# Changing a minibinder against an Ajellomycetaceae SMP domain-containing protein

The binder covered a largely helical surface on its target, an SMP domain-containing protein from Ajellomycetaceae. Hydrophobic patches lay among acidic side chains there, bordered by loops, one of them rich in arginine.

Target sequence: MSGEIPTTEDIRAAAARGRRFSLDDISDISQAESEITGGGPVRQGPAATAQSFFSKQRKFDEKVEEILAKPPDTITKEDARELQSLEGRALGATPGKQSLSAEVQSIADRNEELAAAGRMHIYSSGDGVYITKEDAAEEQSYEAHMFGGKVPKGSLASQMQSSADKLQNVRRKQGGGY

Starting binder: MTEMERLRKYLKEGDKEAIIELLEEIIKEVKNPYLRKSAIRIRKIVKEAIENEELSLSFKTIRILKALVYIYQEDQK

In silico complex, binder last:
């Protein structure tokens, strides 16, 4: 005997908290809703609502990966605006100050600041993985705490720094401008 | 499927639990003890994101996760 199913309000509240919806979630809700209605799920009911958030969350995830597939110094304010829109749809609420779209906006703002100053920083380790000096420095801080003030040879931070230094040198030799 | 291909798939699906499974495989198989400790720390970050019901990992977390997987694959060659 099926018991309760979530209301559409329950589903919207969960999405606003960041709850991920899976195809299994949608299937379970759809089956329970059908048992209650005696037919199939209803238009704008719980299953349809969960499906809508699943689709919006999927579009948001795809955009995140699209942005991460390019050099960080090419991230634009337009990227951040589009991501903010998709994140808002995925949550059913305005993204907060600590949201991913806010982080991307900060990167885009810094990219414009650096470009205006005539400076550009990019790093690549290949296979579409981009490692910045800032990323390496942050990891070094964690490793220093873990290892008593020293960053070991061969550690993640050490290898990240090596990759970042290589690309920075190539950029300088290629003319130094933009 | 390479570990990087798996990671990209799981990121596109928002499947943090699958990312945890990948990290657990890396922790078990990696020979480099410093990479293992980094993987353990990153696994904790991803577990916290699940517990806190975060829609997505932070941009920094995704970049460090990709860096870890890339370097792990290079280290295993």
């Amino acid at each position: 005997m099926s018991g309760e199913i979530p209301t559409t309000e329950d589903i919207r509240a969960a999405a606003a908290r960041g709850r991920r919806f899976s195809l299994d979630d949608i299937s379970d809700i759809s089956q329970a809703e059908s048992e209650i209605t005696g037919g199939g799920p209803v238009r704008q009911g719980p299953a349809a609502t969960a499906q809508s958030f699943f689709s919006k969350q999927r579009k948001f995830d795809e955009k995140v990966e699209e942005i991460l597939a390019k050099p960080p110094d090419t991230i634009t304010k337009e990227d951040a605006r589009e991501l903010q829109s998709l994140e808002g749809r995925a949550l059913g609420a305005t993204p907060g100050k600590q949201s991913l779209s806010a982080e991307v906006q900060s990167i885009a703002d810094r990219n414009e600041e650096l470009a205006a100053a005539g400076r550009m920083h990019i790093y690549s380790s290949g296979d579409g993985v981009y490692i910045t000096k800032e990323d390496a420095a942050e990891e070094q801080s964690y490793e220093a705490h873990m290892f008593g003030g020293k960053v070991p040879k061969g550690s993640l931070a050490s290898q990240m720094q090596s990759s970042a230094d290589k690309l920075q040198n190539v950029r300088r030799k290629q003319g130094g401008g933009y | 499927m390479t570990e990087m291909e798996r990671l990209r798939k799981y990121l596109k699906e928002g499947d943090k639990e699958a990312i945890i499974e990948l990290l657990e495989e890396i922790i078990k198989e990696v020979k480099n003890p410093y990479l293992r400790k980094s993987a353990i720390r990153i696994r904790k970050i991803v577990k916290e994101a699940i517990e806190n019901e975060e829609l997505s990992l932070s941009f920094k977390t995704i970049r460090i996760l990709k860096a870890l997987v890339y370097i792990y694959q290079e280290d295993q060659k």

At the start, binder Leu55 reached from a loop to target Phe60 and Leu91. On the binder's fourth helix, Phe59 sat among target Ile67, Leu68, Ile75, Leu100, Val104 and Ile107, while later turns covered target Val129, Ile131, Leu156 and Met160. The first and third helices added salt bridges and further packing.

All structures and binding outcomes here were predicted by computation, not measured. Each variant was made from, and compared with, the running best, initially the starting binder.

## Glu53Leu/Leu57Phe/Phe59Gln

Glu53Leu/Leu57Phe/Phe59Gln was predicted to impair binding severely. The variant could not be placed reliably on the target. Previously, binder Glu53 had paired with target Arg17, Leu57 had grazed target Leu100, and Phe59 had filled a hydrophobic pocket. A polar glutamine probably suited that pocket poorly, though no change was tested alone.

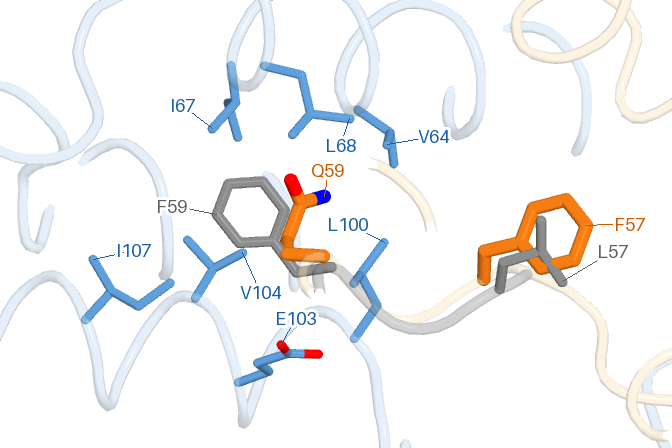
Phe59Gln and Leu57Phe, overlaid on the earlier pose near target Leu68, Leu100 and Val104, with old side chains gray, new ones orange and target residues blue. Throughout, dashed lines are the polar contacts of just the one model drawn; the description keeps to bonds found in a majority of the models.

## Tyr34Ile/Glu53Asp/Leu55Val

With Tyr34Ile/Glu53Asp/Leu55Val, predicted binding was greatly reduced, and no trustworthy pose emerged. All three side chains became smaller. They may have fallen short of their old target partners: Phe147 and Pro152 for Tyr34, Arg17 for Glu53, and Phe60 and Leu91 for Leu55.

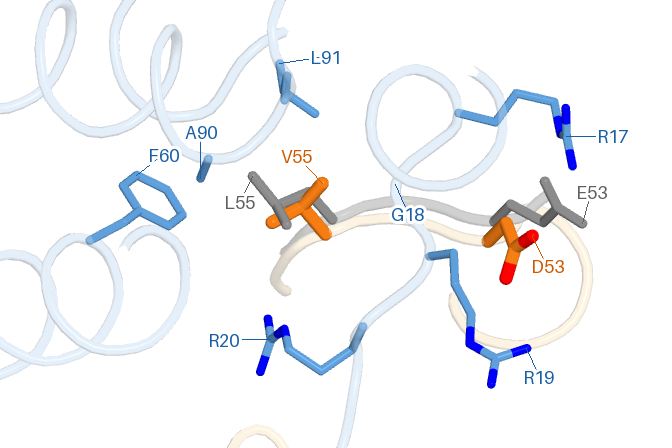
Leu55Val and Glu53Asp near target Arg17, Arg20, Phe60 and Leu91.

## Arg8Glu/Leu11Ile/Tyr34Asp

Arg8Glu/Leu11Ile/Tyr34Asp left predicted binding essentially unchanged. In the binder's first helix, position 8 lost its salt bridge to target Asp127 and put a negative charge near target Glu65, against which Ile11 now packed. Binder Asp34 kept target Pro152 but lost Phe147. Gains elsewhere, including a hydrogen bond from binder Ser38 to target Glu143, may have offset the losses.

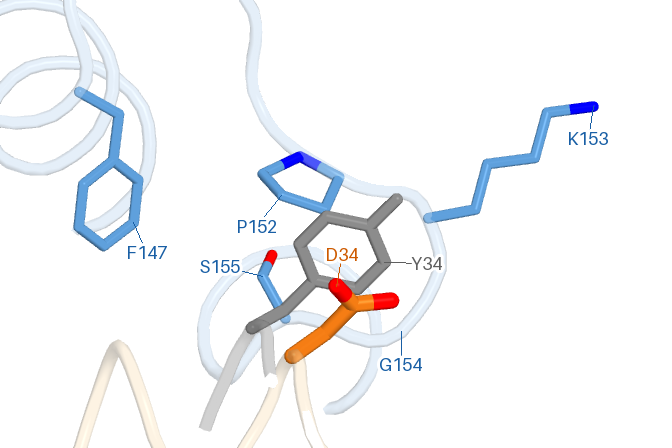
Tyr34Asp beside target Phe147, Pro152 and Ser155.

## Ser56Val

Predicted binding was about the same with Ser56Val. This loop residue kept its contact with target Phe60 and added Leu100, while binder Arg8 lost its salt bridge to target Asp127. The extra hydrophobic contact brought no net benefit, and serine stayed.

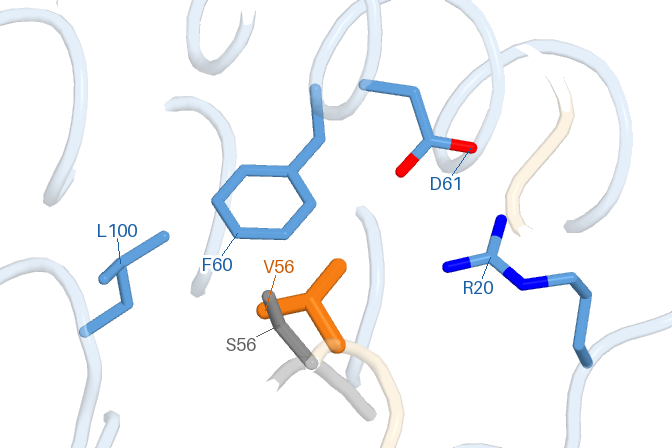
Ser56Val near target Phe60 and Leu100.

## Phe59Met/Ala67Val

Phe59Met/Ala67Val was predicted to impair binding. Methionine stayed in the pocket but no longer reached target Ile67 or Ile75. Further along the fourth helix, valine added target Val129, which binder Tyr70 lost. Either a less complete pocket filling or crowding by valine could have been responsible.

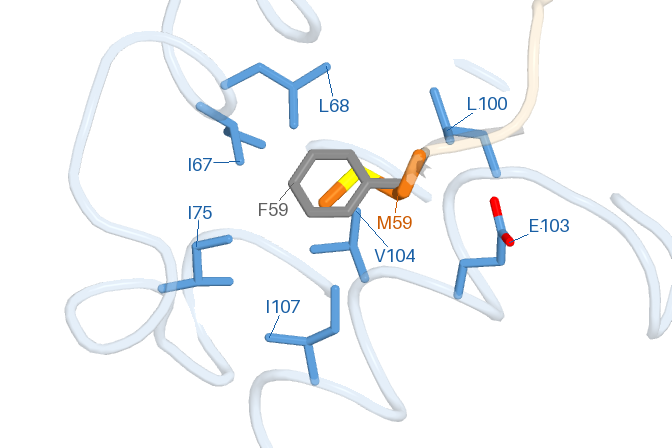
Phe59Met among target Ile67, Leu68, Ile75 and Val104.

## Ser38Tyr/Phe59Asn

For Ser38Tyr/Phe59Asn, predicted binding was sharply reduced, with no dependable pose to inspect. Binder Ser38 had hydrogen-bonded to target Glu139, where tyrosine may have been too bulky. Asparagine, like glutamine before it, probably could not replace Phe59's broad nonpolar contact.

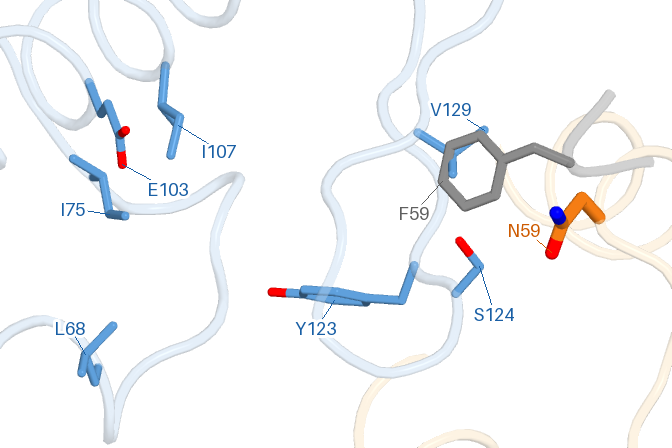
Phe59Asn with target Leu68, Ile75, Glu103 and Ile107.

## Glu53Gln

Glu53Gln made no clear difference to predicted binding. The neutral glutamine gave up the salt bridge to target Arg17 and rested against Arg19 instead, suggesting that this loop's charge pair was dispensable. The starting binder remained the running best.

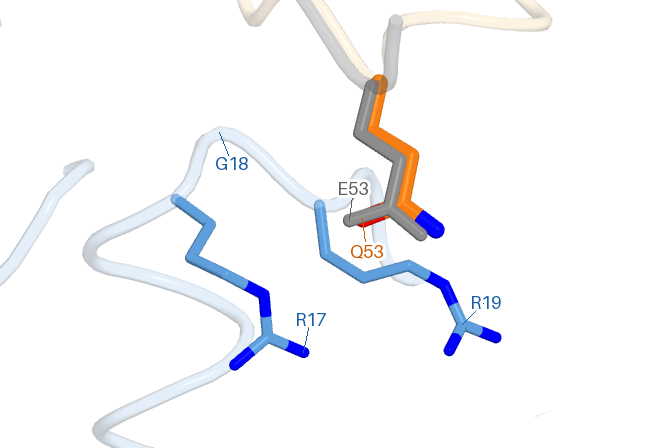
Glu53Gln beside target Arg17, Gly18 and Arg19.

## Glu54Val/Leu68Phe

Glu54Val/Leu68Phe was predicted to improve binding, and both changes were carried forward. Binder Phe68 met target Leu156 as leucine had, perhaps covering it more fully. Val54 only brushed the target, but its neighbour Leu55 gained a backbone hydrogen bond with target Gly18, so the loop may have settled better. The salt bridge to target Arg17 and the contact with target Ile67 were lost. Neither change could be credited alone.

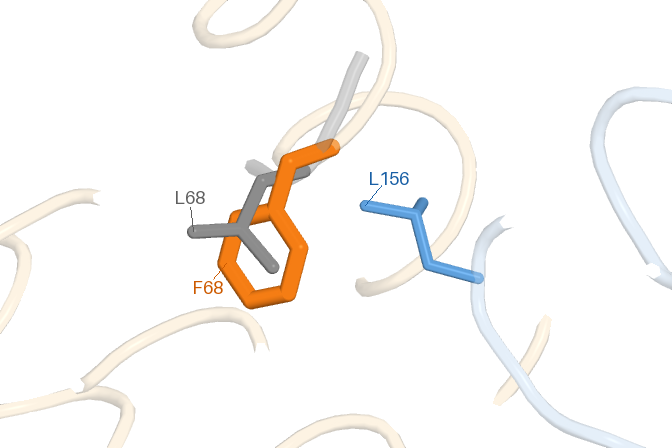
Binder Leu68Phe beside target Leu156.

## Ile20Val/Ser38Ala

With Ile20Val/Ser38Ala, predicted binding was reduced. Binder position 20, in the second helix, had no lasting target contact, and position 38 touched target Leu156 both before and after. The contacts did not explain the decline.

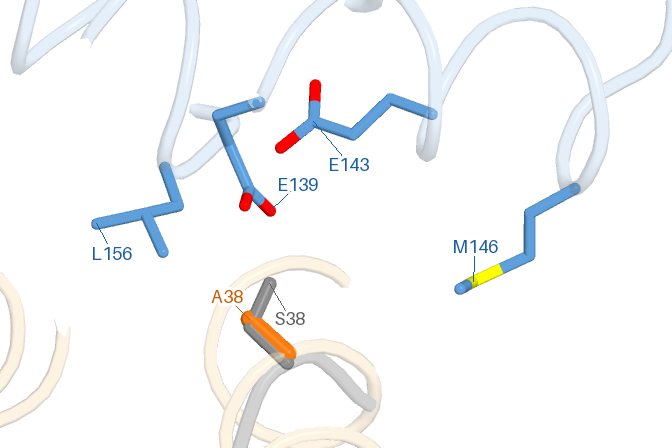
Ser38Ala near target Glu139, Glu143 and Leu156.

## Lys16Tyr/Lys37Glu/Lys66Ile

Lys16Tyr/Lys37Glu/Lys66Ile improved predicted binding and became the running best. Binder Tyr16 removed a positive charge near target Arg20, while Glu37 let go of target Phe147. On the fourth helix, Ile66 gave up lysine's salt bridge to target Glu65 and packed against target Leu68 and Val129. Binder Arg8 also gained a hydrogen bond to the backbone of target Gly128. Less repulsion and better hydrophobic matching were both plausible contributors.

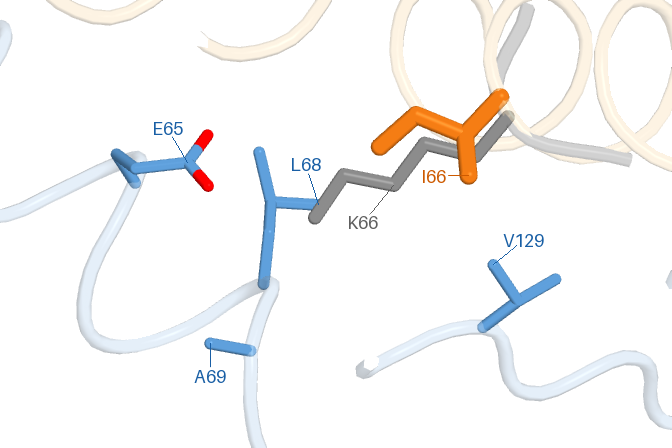
Lys66Ile near target Glu65, Leu68 and Val129.

## Lys60Tyr/Phe68Pro

Lys60Tyr/Phe68Pro was predicted to impair binding heavily. Binder Tyr60 gained hydrogen bonds to target Glu139, and Pro68 still touched target Leu156, but binder Arg8, Leu55 and Ile66 each lost some packing. Proline lacks the backbone hydrogen that a helix uses for bonding, so it may have distorted the fourth helix, although tyrosine could also have contributed.

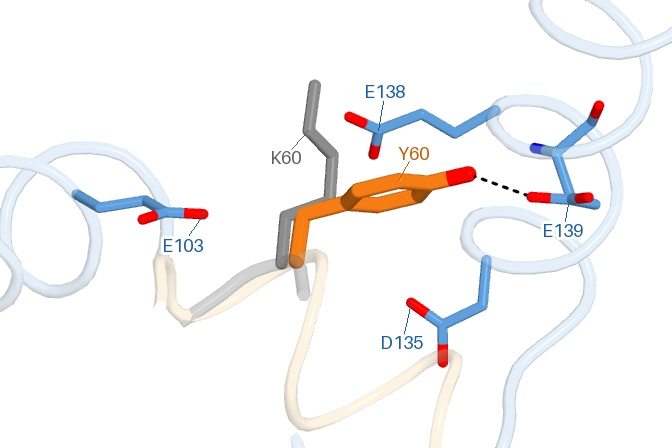
Lys60Tyr among target Glu103, Asp135, Glu138 and Glu139.

## Glu13Phe/Arg41Gln/Leu55Tyr

After Glu13Phe/Arg41Gln/Leu55Tyr, predicted binding was much reduced. Binder Phe13 reached target Arg58, but Gln41 lost arginine's salt bridge to target Glu139. Binder Tyr55 hydrogen-bonded to target Glu87 while giving up packing against target Arg20, Gln57 and Ala90. The missing charge pair and the altered loop fit may have outweighed the gains.

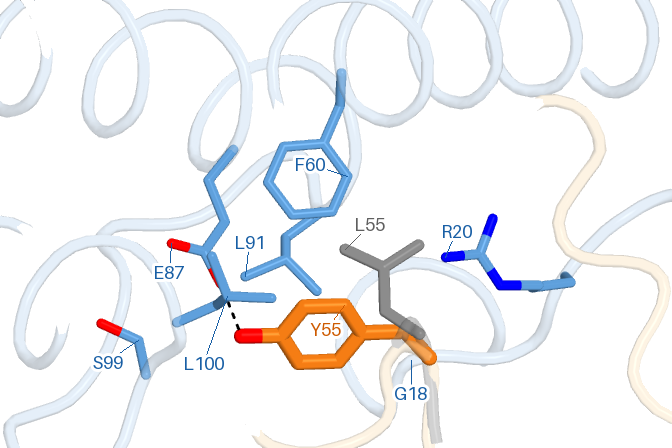
Leu55Tyr near target Arg20, Phe60, Glu87 and Leu91.

## Gly14Ser/Ser38Arg/Leu55Ile

Gly14Ser/Ser38Arg/Leu55Ile strongly reduced predicted binding. Binder Ser14 added hydrogen bonds to target Arg20 and Asp61. In the third helix, Arg38 paired with target Glu139 as Arg41 lost that partner, suggesting that the two arginines competed. Binder Ile55 kept most of leucine's contacts but lost target Ala90. New polar contacts were thus no guarantee of a better interface.

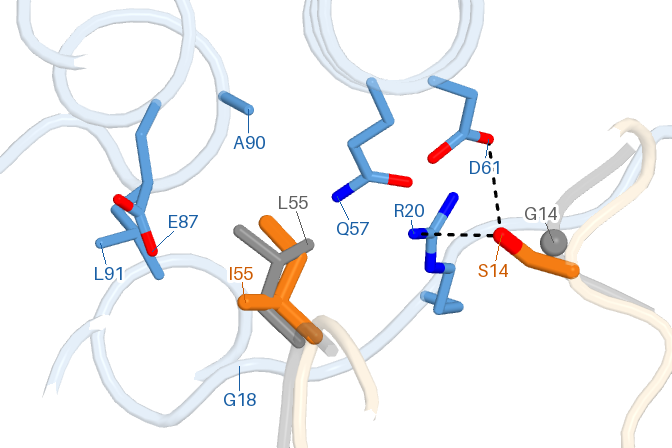
Leu55Ile and Gly14Ser near target Arg20, Asp61, Ala90 and Leu91.

## Asn32Tyr/Ile71Leu

With Asn32Tyr/Ile71Leu, predicted binding was effectively unchanged. Binder loop position 32 moved its hydrogen bond from the backbone of target Gly154 to that of Lys153. Binder Leu71 retained target Ile131, Gln159 and Met160 but lost Leu156. These looked like roughly even trades, and neither was kept.

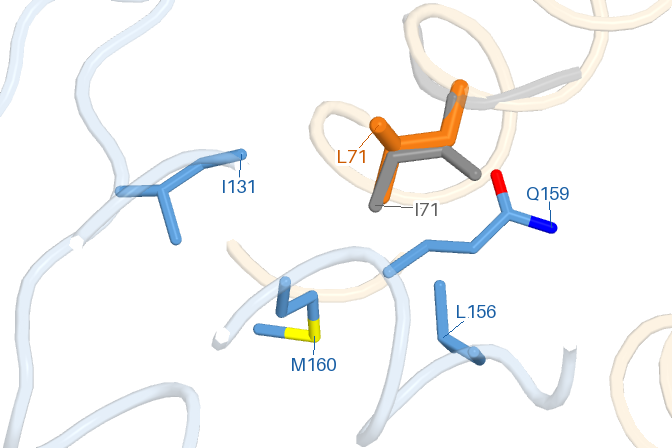
Ile71Leu among target Ile131, Leu156, Gln159 and Met160.

## Arg8Gln/Glu13Tyr/Lys60His

Arg8Gln/Glu13Tyr/Lys60His was predicted to impair binding greatly. In the running best, binder Arg8 formed a salt bridge with target Glu65 and bonded to the Gly128 backbone, whereas glutamine held neither. Binder Tyr13 met target Arg58, and His60 hydrogen-bonded to target Glu138. Removing two positive charges beside an acidic surface may have cost more than those contacts returned.

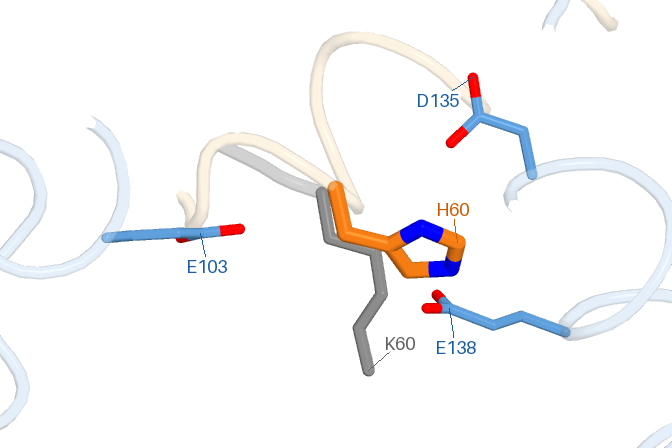
Lys60His near target Glu103, Asp135 and Glu138.

## Arg8Ser

Arg8Ser alone greatly reduced predicted binding. The short serine scarcely reached target Glu65, and both the salt bridge and the bond to target Gly128 vanished. Yet Arg8Glu had been tolerated earlier, alongside other changes, when binder Lys66 was still available to pair with Glu65. Arginine may have become important only once it took over that role.

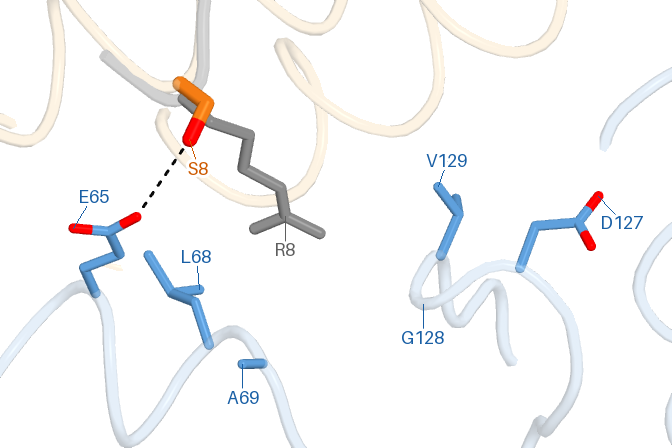
Arg8Ser near target Glu65, Asp127 and Gly128.

## Ile62Leu

Ile62Leu was predicted to improve binding and was kept. At this fourth-helix position, both side chains lay against target Leu68, so the contacts offered no clear explanation. Leucine's different branching may have fitted better, or its greater preference for helices may have helped.

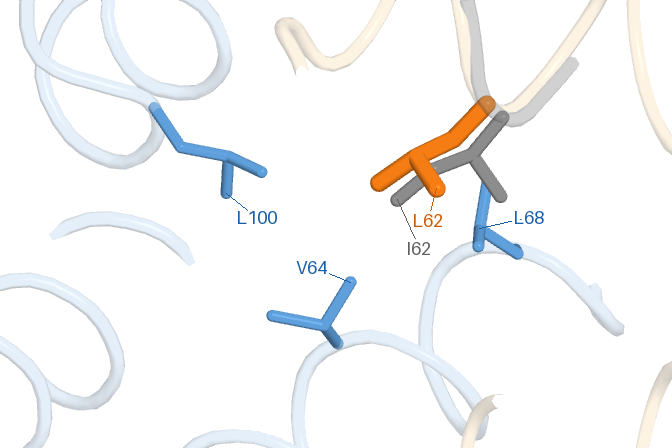
Ile62Leu beside target Val64, Leu68 and Leu100.

## The resulting design

The overall best carried Lys16Tyr/Lys37Glu/Glu54Val/Ile62Leu/Lys66Ile/Leu68Phe. Its modelled interface was confident, and its predicted binding was greatly improved over the start.

Final binder: MTEMERLRKYLKEGDYEAIIELLEEIIKEVKNPYLRESAIRIRKIVKEAIENEVLSLSFKTLRILIAFVYIYQEDQK

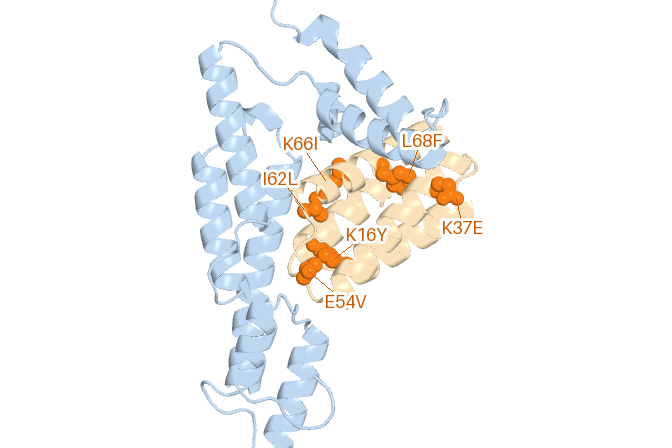
The whole final complex, with the target pale blue, the binder pale orange and side chains that differ from the start as orange spheres.

## What the target wanted from a binder

The predictions favored a hydrophobic face on the binder's fourth helix: Phe59 in the pocket around target Ile75 and Val104, Leu62 and Ile66 against target Leu68, and Phe68 on target Leu156. In the preceding loop they favored Leu55, with its side chain on target Phe60 and Leu91 and its backbone bonded to target Gly18 and Arg20.

Around that core, they favored positive binder residues facing target acids: Arg8 with Glu65, Arg41 with Glu139, and Lys60 with Glu138. Binder Arg63 paired with target Asp135 but was never varied. Binder positions 32, 53, 56 and 71 each tolerated an alternative.

The predictions disfavored variants that replaced binder Phe59 or Leu55, changed Ser38, put proline in the fourth helix, or removed the positive charge at 41 or 60, although all that evidence came from combined changes. The clearest single-change preferences were for leucine over isoleucine at binder position 62, and for keeping Arg8 once it paired with target Glu65.